Reshaping a minibinder against a NIPSNAP domain-containing protein

A leucine on a helix of the target, a NIPSNAP domain-containing protein, lies in the middle of the binding site, where three side chains of the starting 90-residue minibinder converge on it. Every structure and outcome here reflects how a computer model sees the interface, and none comes from an experiment.

Target sequence: MKHLTQTTWEVAQGREGDFIKVCRRSTQIHQRLGAEKVLLLNNVAGPGHTMTYVCSFPDAVALGAFLEALPSDDDWRALGGEFVSDPPARMVSQHITQDLFS

Starting binder: MPSRRSRRLTPEELRELDALVGALARLKPRFAAEFRELREAVIGAPSLAPRYIAEVAHLLWQIAVGPPRSDDEIRRQVRQLIDEIRRRAQ

Predicted structure:
């Protein structure tokens, strides 16, 4: 059963381009670590100035391998250090979901 | 409403559970016994296994991606999940 990680971010006004660049870097890292598909969604209706970042995995085995590898990945640590020093957004929700149609 | 139907975890469910518990034990080896107990609790609640596999994945997310947690916080969280699973399996 496919599993998805979903994080929704409140993006600082005027920092949308910066956050998109962060997510392009995280997409490369996350795909290398086993994410099948990565989406960055602009929430055009609903909470203003939010974006949702989605990673999909073919099953919980792939999700588990990803989550185990992520905290020690050097590129991820570097991106995280840059992000924390000047955050363009803040996380406002997180979900792990199952695609019941898969 | 069927109330007594027994089943076992499917091969896919067991493979997923074992992968997630394995990842937890490798990231936090001092809690390996608690993670093993968590595995046994999910196996003991097979009708709810998809839900509790997702809960184990969420625990792994919190440890891997979330803010650092103290040993007491991790132990308390794992114990609470085990107790919830066992309570609902009754």
């Amino acid at each position: 059963m496919k599993h998805l990680t979903q994080t929704t971010w409140e993006v600082a006004q005027g920092r949308e381009g910066d956050f998109i660049k962060v997510c392009r870097r995280s997409t490369q890292i996350h795909q290398r670590l086993g994410a099948e598909k990565v989406l960055l969604l602009n929430n055009v209706a609903g909470p203003g100035h939010t974006m949702t970042y989605v990673c999909s995995f073919p099953d919980a085995v792939a999700l588990g391998a990803f989550l185990e590898a992520l905290p020690s990945d050097d590129d991820w640590r570097a991106l995280g250090g840059e992000f924390v020093s000047d955050p363009p957004a803040r996380m406002v929700s997180q979900h792990i979901t199952q695609d019941l149609f898969s | 409403m069927p109330s007594r139907r027994s089943r076992r975890l499917t091969p896919e469910e067991l493979r997923e559970l074992d992968a997630l518990v394995g990842a937890l034990a490798r990231l936090k080896p001092r809690f390996a016994a608690e993670f093993r107990e968590l595995r046994e609790a999910v196996i003991g609640a097979p009708s709810l296994a998809p839900r509790y596999i997702a809960e184990v994945a969420h625990l792994l997310w919190q440890i891997a991606v979330g803010p650092p947690r103290s040993d007491d916080e991790i132990r308390r969280q794992v114990r609470q999940l085990i107790d919830e699973i066992r309570r609902r399996a009754q």

That leucine is target L67, and its partners are L60, W61 and A64 of binder helix 3. W61 also reaches the target's strands at T5, T7, Q94 and I96. Binder helix 1 lies along target A60, V61 and E68, while its R15 and R26 form salt bridges with target D59 and E68, respectively. Each mutant is made from the best binder so far, the incumbent, and is compared with it.

The first mutant carries E12L in helix 1, where the glutamate only grazes target M1. Predicted affinity stays about the same, and the starting design remains the incumbent. The leucine finds no lasting partner, and a hydrophobic side chain generally earns little without a surface to bury against.

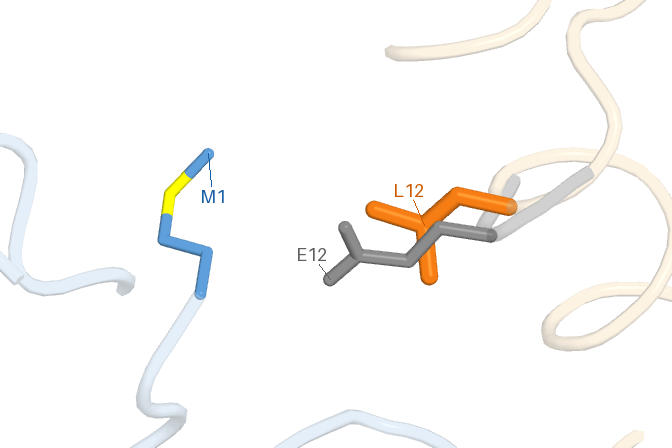
Binder replacement E12L is shown near target M1, with the old side chain gray, the new one orange and target residues blue. Each close-up shows one of several predicted models, with close polar atoms joined by dashes; the text counts only contacts that most of the models share.

Next come E16A and R26V, both in helix 1. Binder E16 rests against target A60 and hydrogen-bonds to its backbone, while R26 leans on target E68 and pairs with its charge. By the model, this mutant is far less likely to bind, and it has no reliable placement on the target. Short nonpolar side chains can supply neither polar link, a plausible cause, though the two losses cannot be weighed separately.

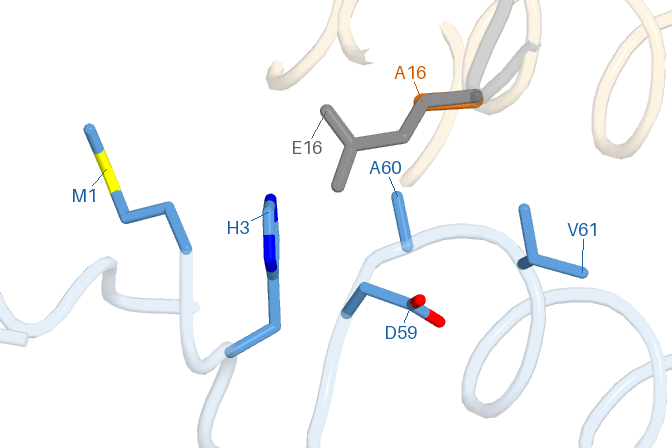
E16A is overlaid on the incumbent's pose, beside target M1, H3, D59, A60 and V61.

V65A shortens a helix 3 residue that brushes target L67 and L70. Predicted affinity rises, and this mutant becomes the incumbent. The alanine keeps only a faint touch on L70, so the contacts do not explain the gain. Alanine suits a helix better than the beta-branched valine does, which may help.

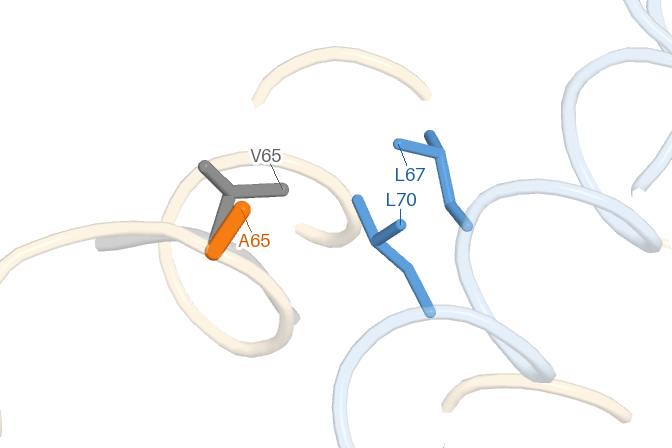
V65A is shown with target L67 and L70.

W61Y changes the large helix 3 ring, which in the incumbent lies against target T5, T7, L67, Q94, H95 and I96. The replacement is predicted to be very harmful. Tyrosine retains these partners except T7. Its shape or its polar hydroxyl may fit poorly between the target's helix and strands.

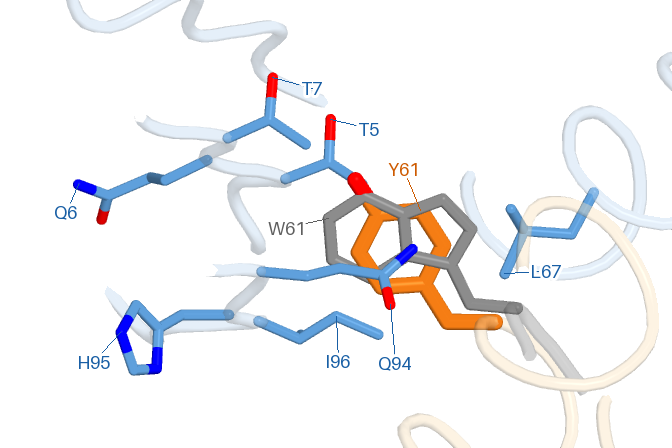
W61Y is shown among target T5, T7, L67, Q94, H95 and I96.

The following mutant combines E12R with F31A. In the incumbent, binder E12 sits near the like charge of target D59, and F31, in a loop, has no stable contact with the target. Predicted affinity falls steeply. The arginine merely skims target M1 and forms no salt bridge with D59, while A31 stays out of the interface. The contacts leave the drop unexplained; perhaps F31 supports the binder's own fold.

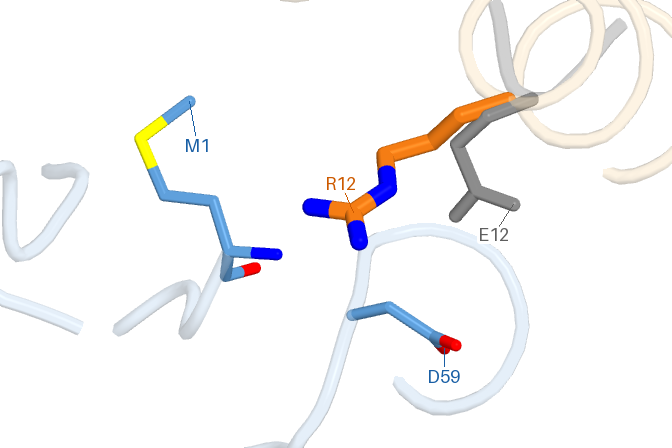
E12R is shown with target M1 and D59.

P50H and L60H put two histidines into helix 3. The proline lightly touches target Q98, and the leucine nestles against target G64 and L67. The model judges binding much less likely and cannot settle on a bound arrangement. A polar ring could be a poor substitute for leucine on this nonpolar patch, but P50H may share the blame.

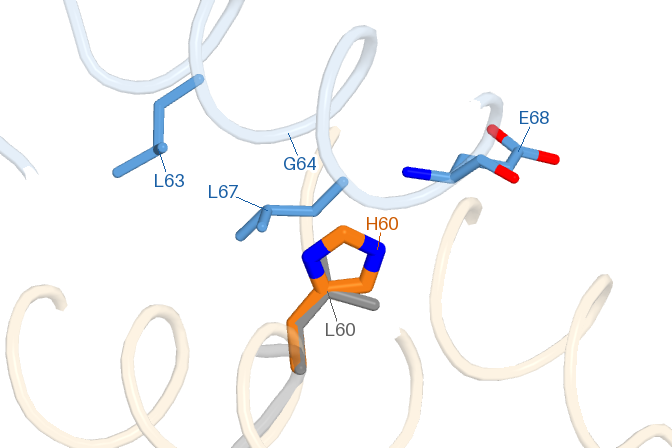
L60H is overlaid on the incumbent's pose, with target L63, G64, L67 and E68.

E16D and A64G each remove one carbon. Binder E16 holds the backbone hydrogen bond to target A60, and binder A64 fits against target L67 and P71. Together they bring a large fall in predicted affinity. Aspartate still meets A60 but lacks the hydrogen bond, and glycine hardly reaches P71. Shorter reach at either position could be responsible, as could glycine's tendency to loosen a helix.

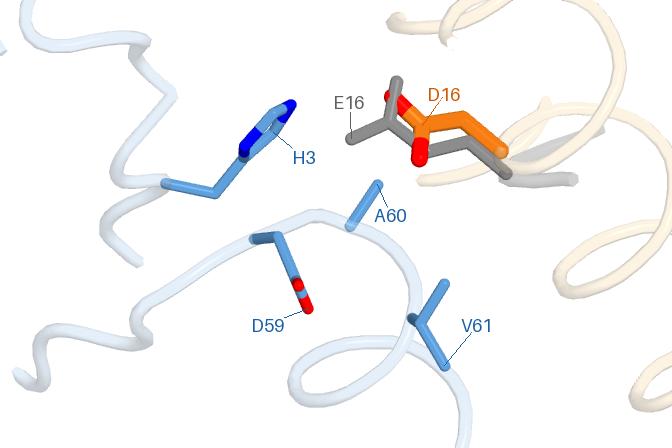
E16D is shown with target H3, D59, A60 and V61.

A57V and W61S lie a turn apart on helix 3. The alanine is in marginal contact with target L63, L67 and I96, next to the tryptophan that spans the target's helix and strands. The pair is predicted to do severe harm, and no trustworthy complex emerges. Serine probably leaves most of the ring's space empty, although crowding by the valine cannot be excluded.

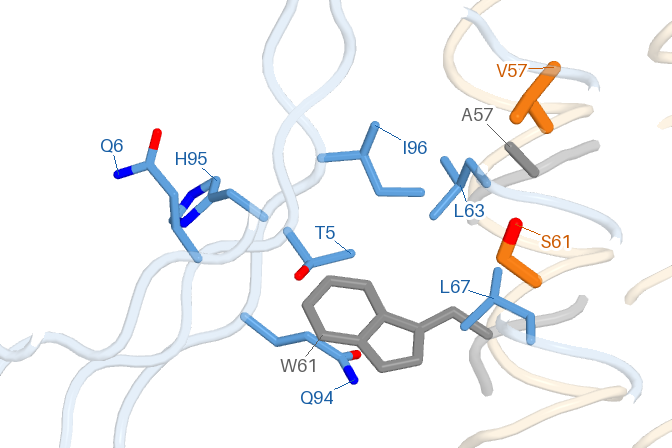
W61S and A57V are overlaid on the incumbent's pose, near target T5, L63, L67, Q94, H95 and I96.

A23Y, made alone, enlarges a helix 1 residue that sits against target E68. This mutant is far less likely to bind, by the model, and its position on the target is uncertain. The likely reading is that the helices approach closely here, with room for a methyl group but not a ring.

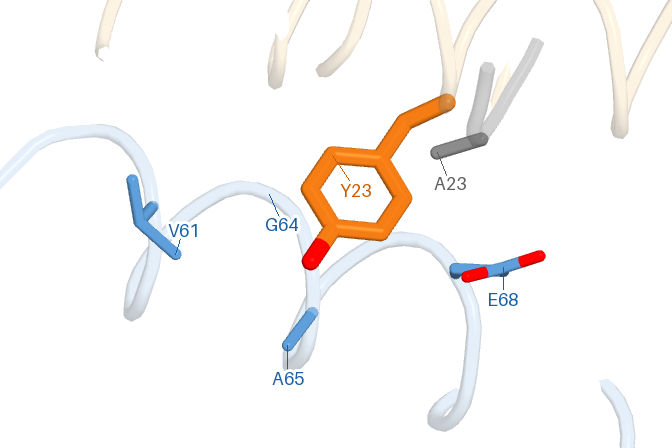
A23Y is overlaid on the incumbent's pose, with target V61, G64, A65 and E68.

A54G and W61F come together in helix 3. The alanine just brushes target I96 and Q98, and the tryptophan covers target T5, T7, L67, Q94, H95 and I96. Predicted affinity rises sharply, and both replacements join V65A in a new incumbent. G54 has no steady partner, whereas F61 keeps all of the tryptophan's and adds a backbone hydrogen bond with target Q94.

The interface also shifts elsewhere. Binder H58 now hydrogen-bonds to the backbone of target Q94, and binder L27 reaches target P71. Meanwhile, binder E16 loses its hydrogen bond to target A60, and binder L60 leaves target G64. A smaller, wholly nonpolar ring may let helix 3 settle better against the strands, but neither replacement is tested alone, so the credit belongs to the pair.

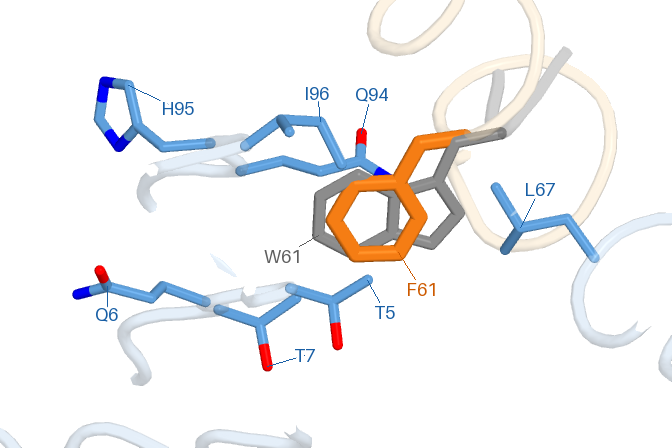
W61F is shown among target T5, T7, L67, Q94, H95 and I96.

R69M alters a binder loop residue with no persistent contact on the target. It is predicted to be harmless but brings no clear benefit, so it is not kept. Methionine finds no partner either, which fits a position outside the interface.

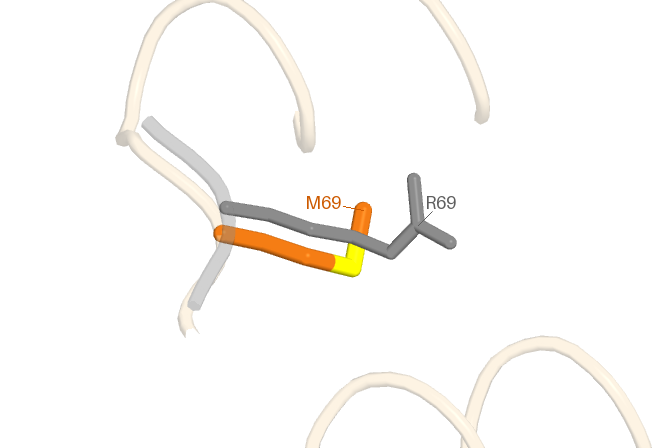
R69M is shown with no target residue near enough to draw.

F61Y adds a hydroxyl to the ring that lies between target L67 and the strand residues, T7 and Q94 among them. Predicted affinity falls. As before, tyrosine misses T7, and the hydrogen bonds from binder positions 61 and 58 to Q94 both disappear. New packing of binder R15 on target V61, and of binder L60 on target G64, evidently does not compensate. Since the hydroxyl is the only difference, the site appears to prefer a ring with a nonpolar tip.

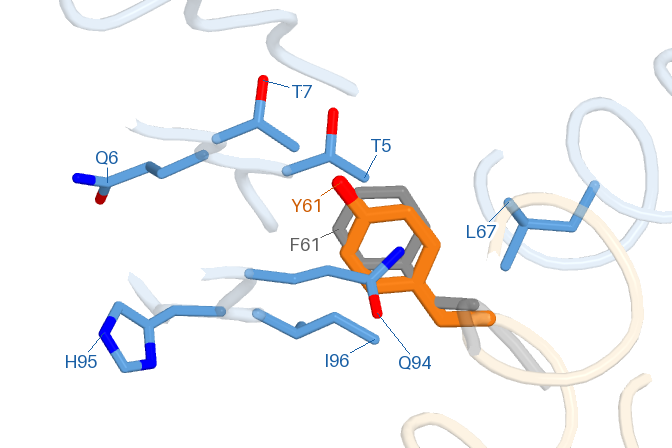
F61Y is shown among target T5, T7, L67, Q94, H95 and I96.

Another mutant pairs F61Y at that central position with Q62R, whose glutamine only grazes target Q94. Binding becomes much less likely in the model. The arginine touches Q94 just as lightly, while the tyrosine loses target T7 and H95. Both hydrogen bonds to Q94 go, and binder L27 parts from target P71, although binder L60 regains target G64. The drop exceeds that of F61Y alone, suggesting that arginine adds a cost, at least beside tyrosine.

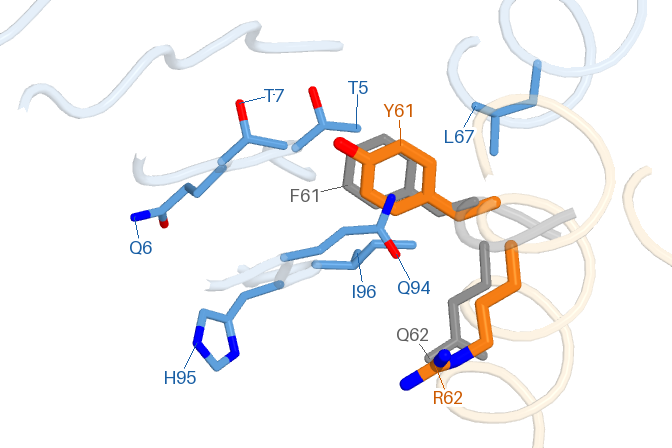
F61Y and Q62R are shown with target T5, T7, L67, Q94, H95 and I96.

F61Y is then combined with Q77A, at a helix 4 glutamine that makes no regular contact with the target. This combination is predicted to be harmful. A77 remains out of contact, and the T7 contact, both Q94 hydrogen bonds and the packing of binder L27 on target P71 are lost. The outcome resembles that of F61Y alone, so the tyrosine is probably enough to account for it.

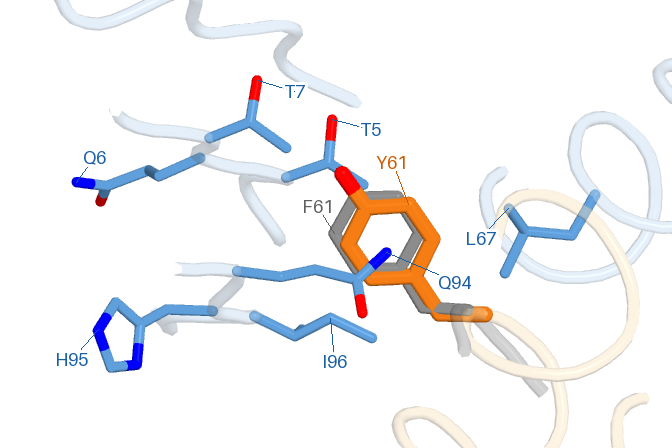
F61Y, from the mutant that also carries Q77A, is shown with target T5, T7, L67, Q94, H95 and I96.

R26T and G66Y replace the helix 1 arginine that pairs with target E68 and a loop glycine in slight contact with target Q94. Predicted affinity drops a long way, with no dependable pose to inspect. Threonine cannot form the salt bridge, and tyrosine may crowd or strain a loop shaped around glycine; either could matter.

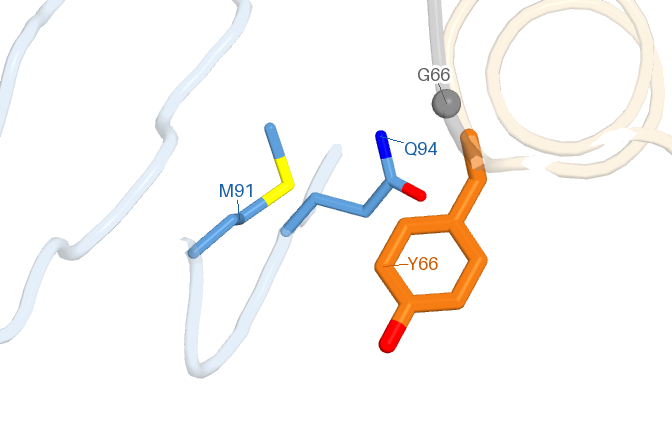
G66Y is overlaid on the incumbent's pose, near target M91 and Q94.

R26Y and A65Y replace the same salt-bridging arginine and the helix 3 alanine that skims target L70, M91 and Q94. By the model, the result is far less likely to bind, and its docking is unresolved. Losing the charge pair may hurt, as may putting a ring where alanine is favored over valine. Because R26 is never replaced alone, its importance remains an inference.

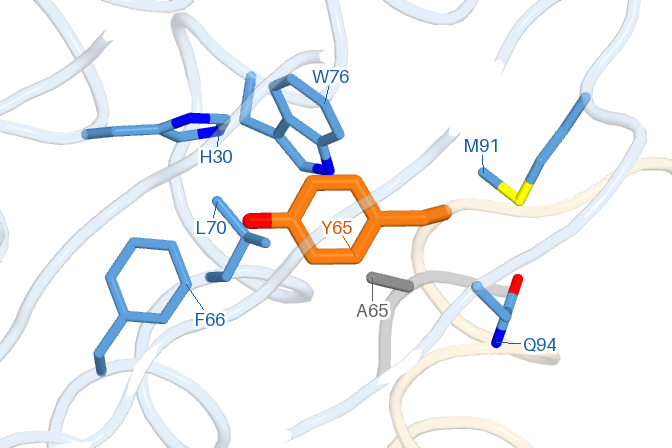
A65Y is overlaid on the incumbent's pose, with target H30, F66, L70, W76, M91 and Q94.

The best design overall carries A54G, W61F and V65A. Its predicted affinity is far above that of the start, and its interface is modelled with confidence.

Final binder: MPSRRSRRLTPEELRELDALVGALARLKPRFAAEFRELREAVIGAPSLAPRYIGEVAHLLFQIAAGPPRSDDEIRRQVRQLIDEIRRRAQ

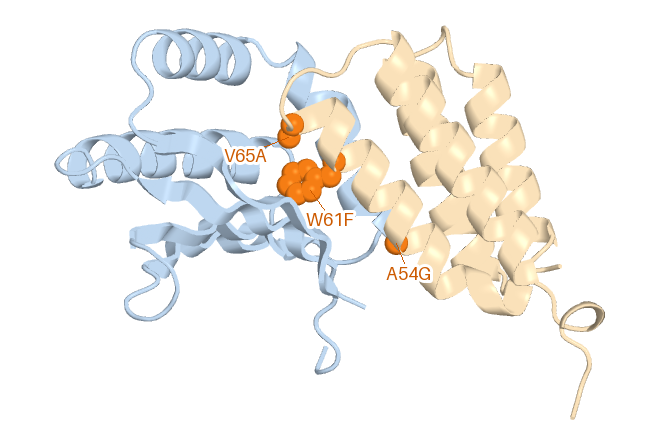
The whole final complex is shown with the target pale blue, the binder pale orange and the side chains that differ from the start as orange spheres.

The predictions favor a binder centered on phenylalanine at position 61, bridging target L67 and the strand residues T5, T7, Q94, H95 and I96, in a helix that also carries G54. Around it, they favor leucine at 60 and alanine at 64 against target L67, histidine at 58 to hydrogen-bond with the backbone of target Q94, and a small alanine at 65. On binder helix 1, the favored design sets E16 and A19 against target A60 and V61, keeps a small A23 and a positive R26 facing target E68, and extends L27 to target E68 and P71.

The clearest things to avoid, by the model, are tyrosine at binder positions 61 and 23. Evidence from paired replacements, which is less certain, also argues against serine at 61, histidine at 60, arginine at 62, glycine at 64, bulky rings at 65 or 66, and giving up E16, R26 or F31.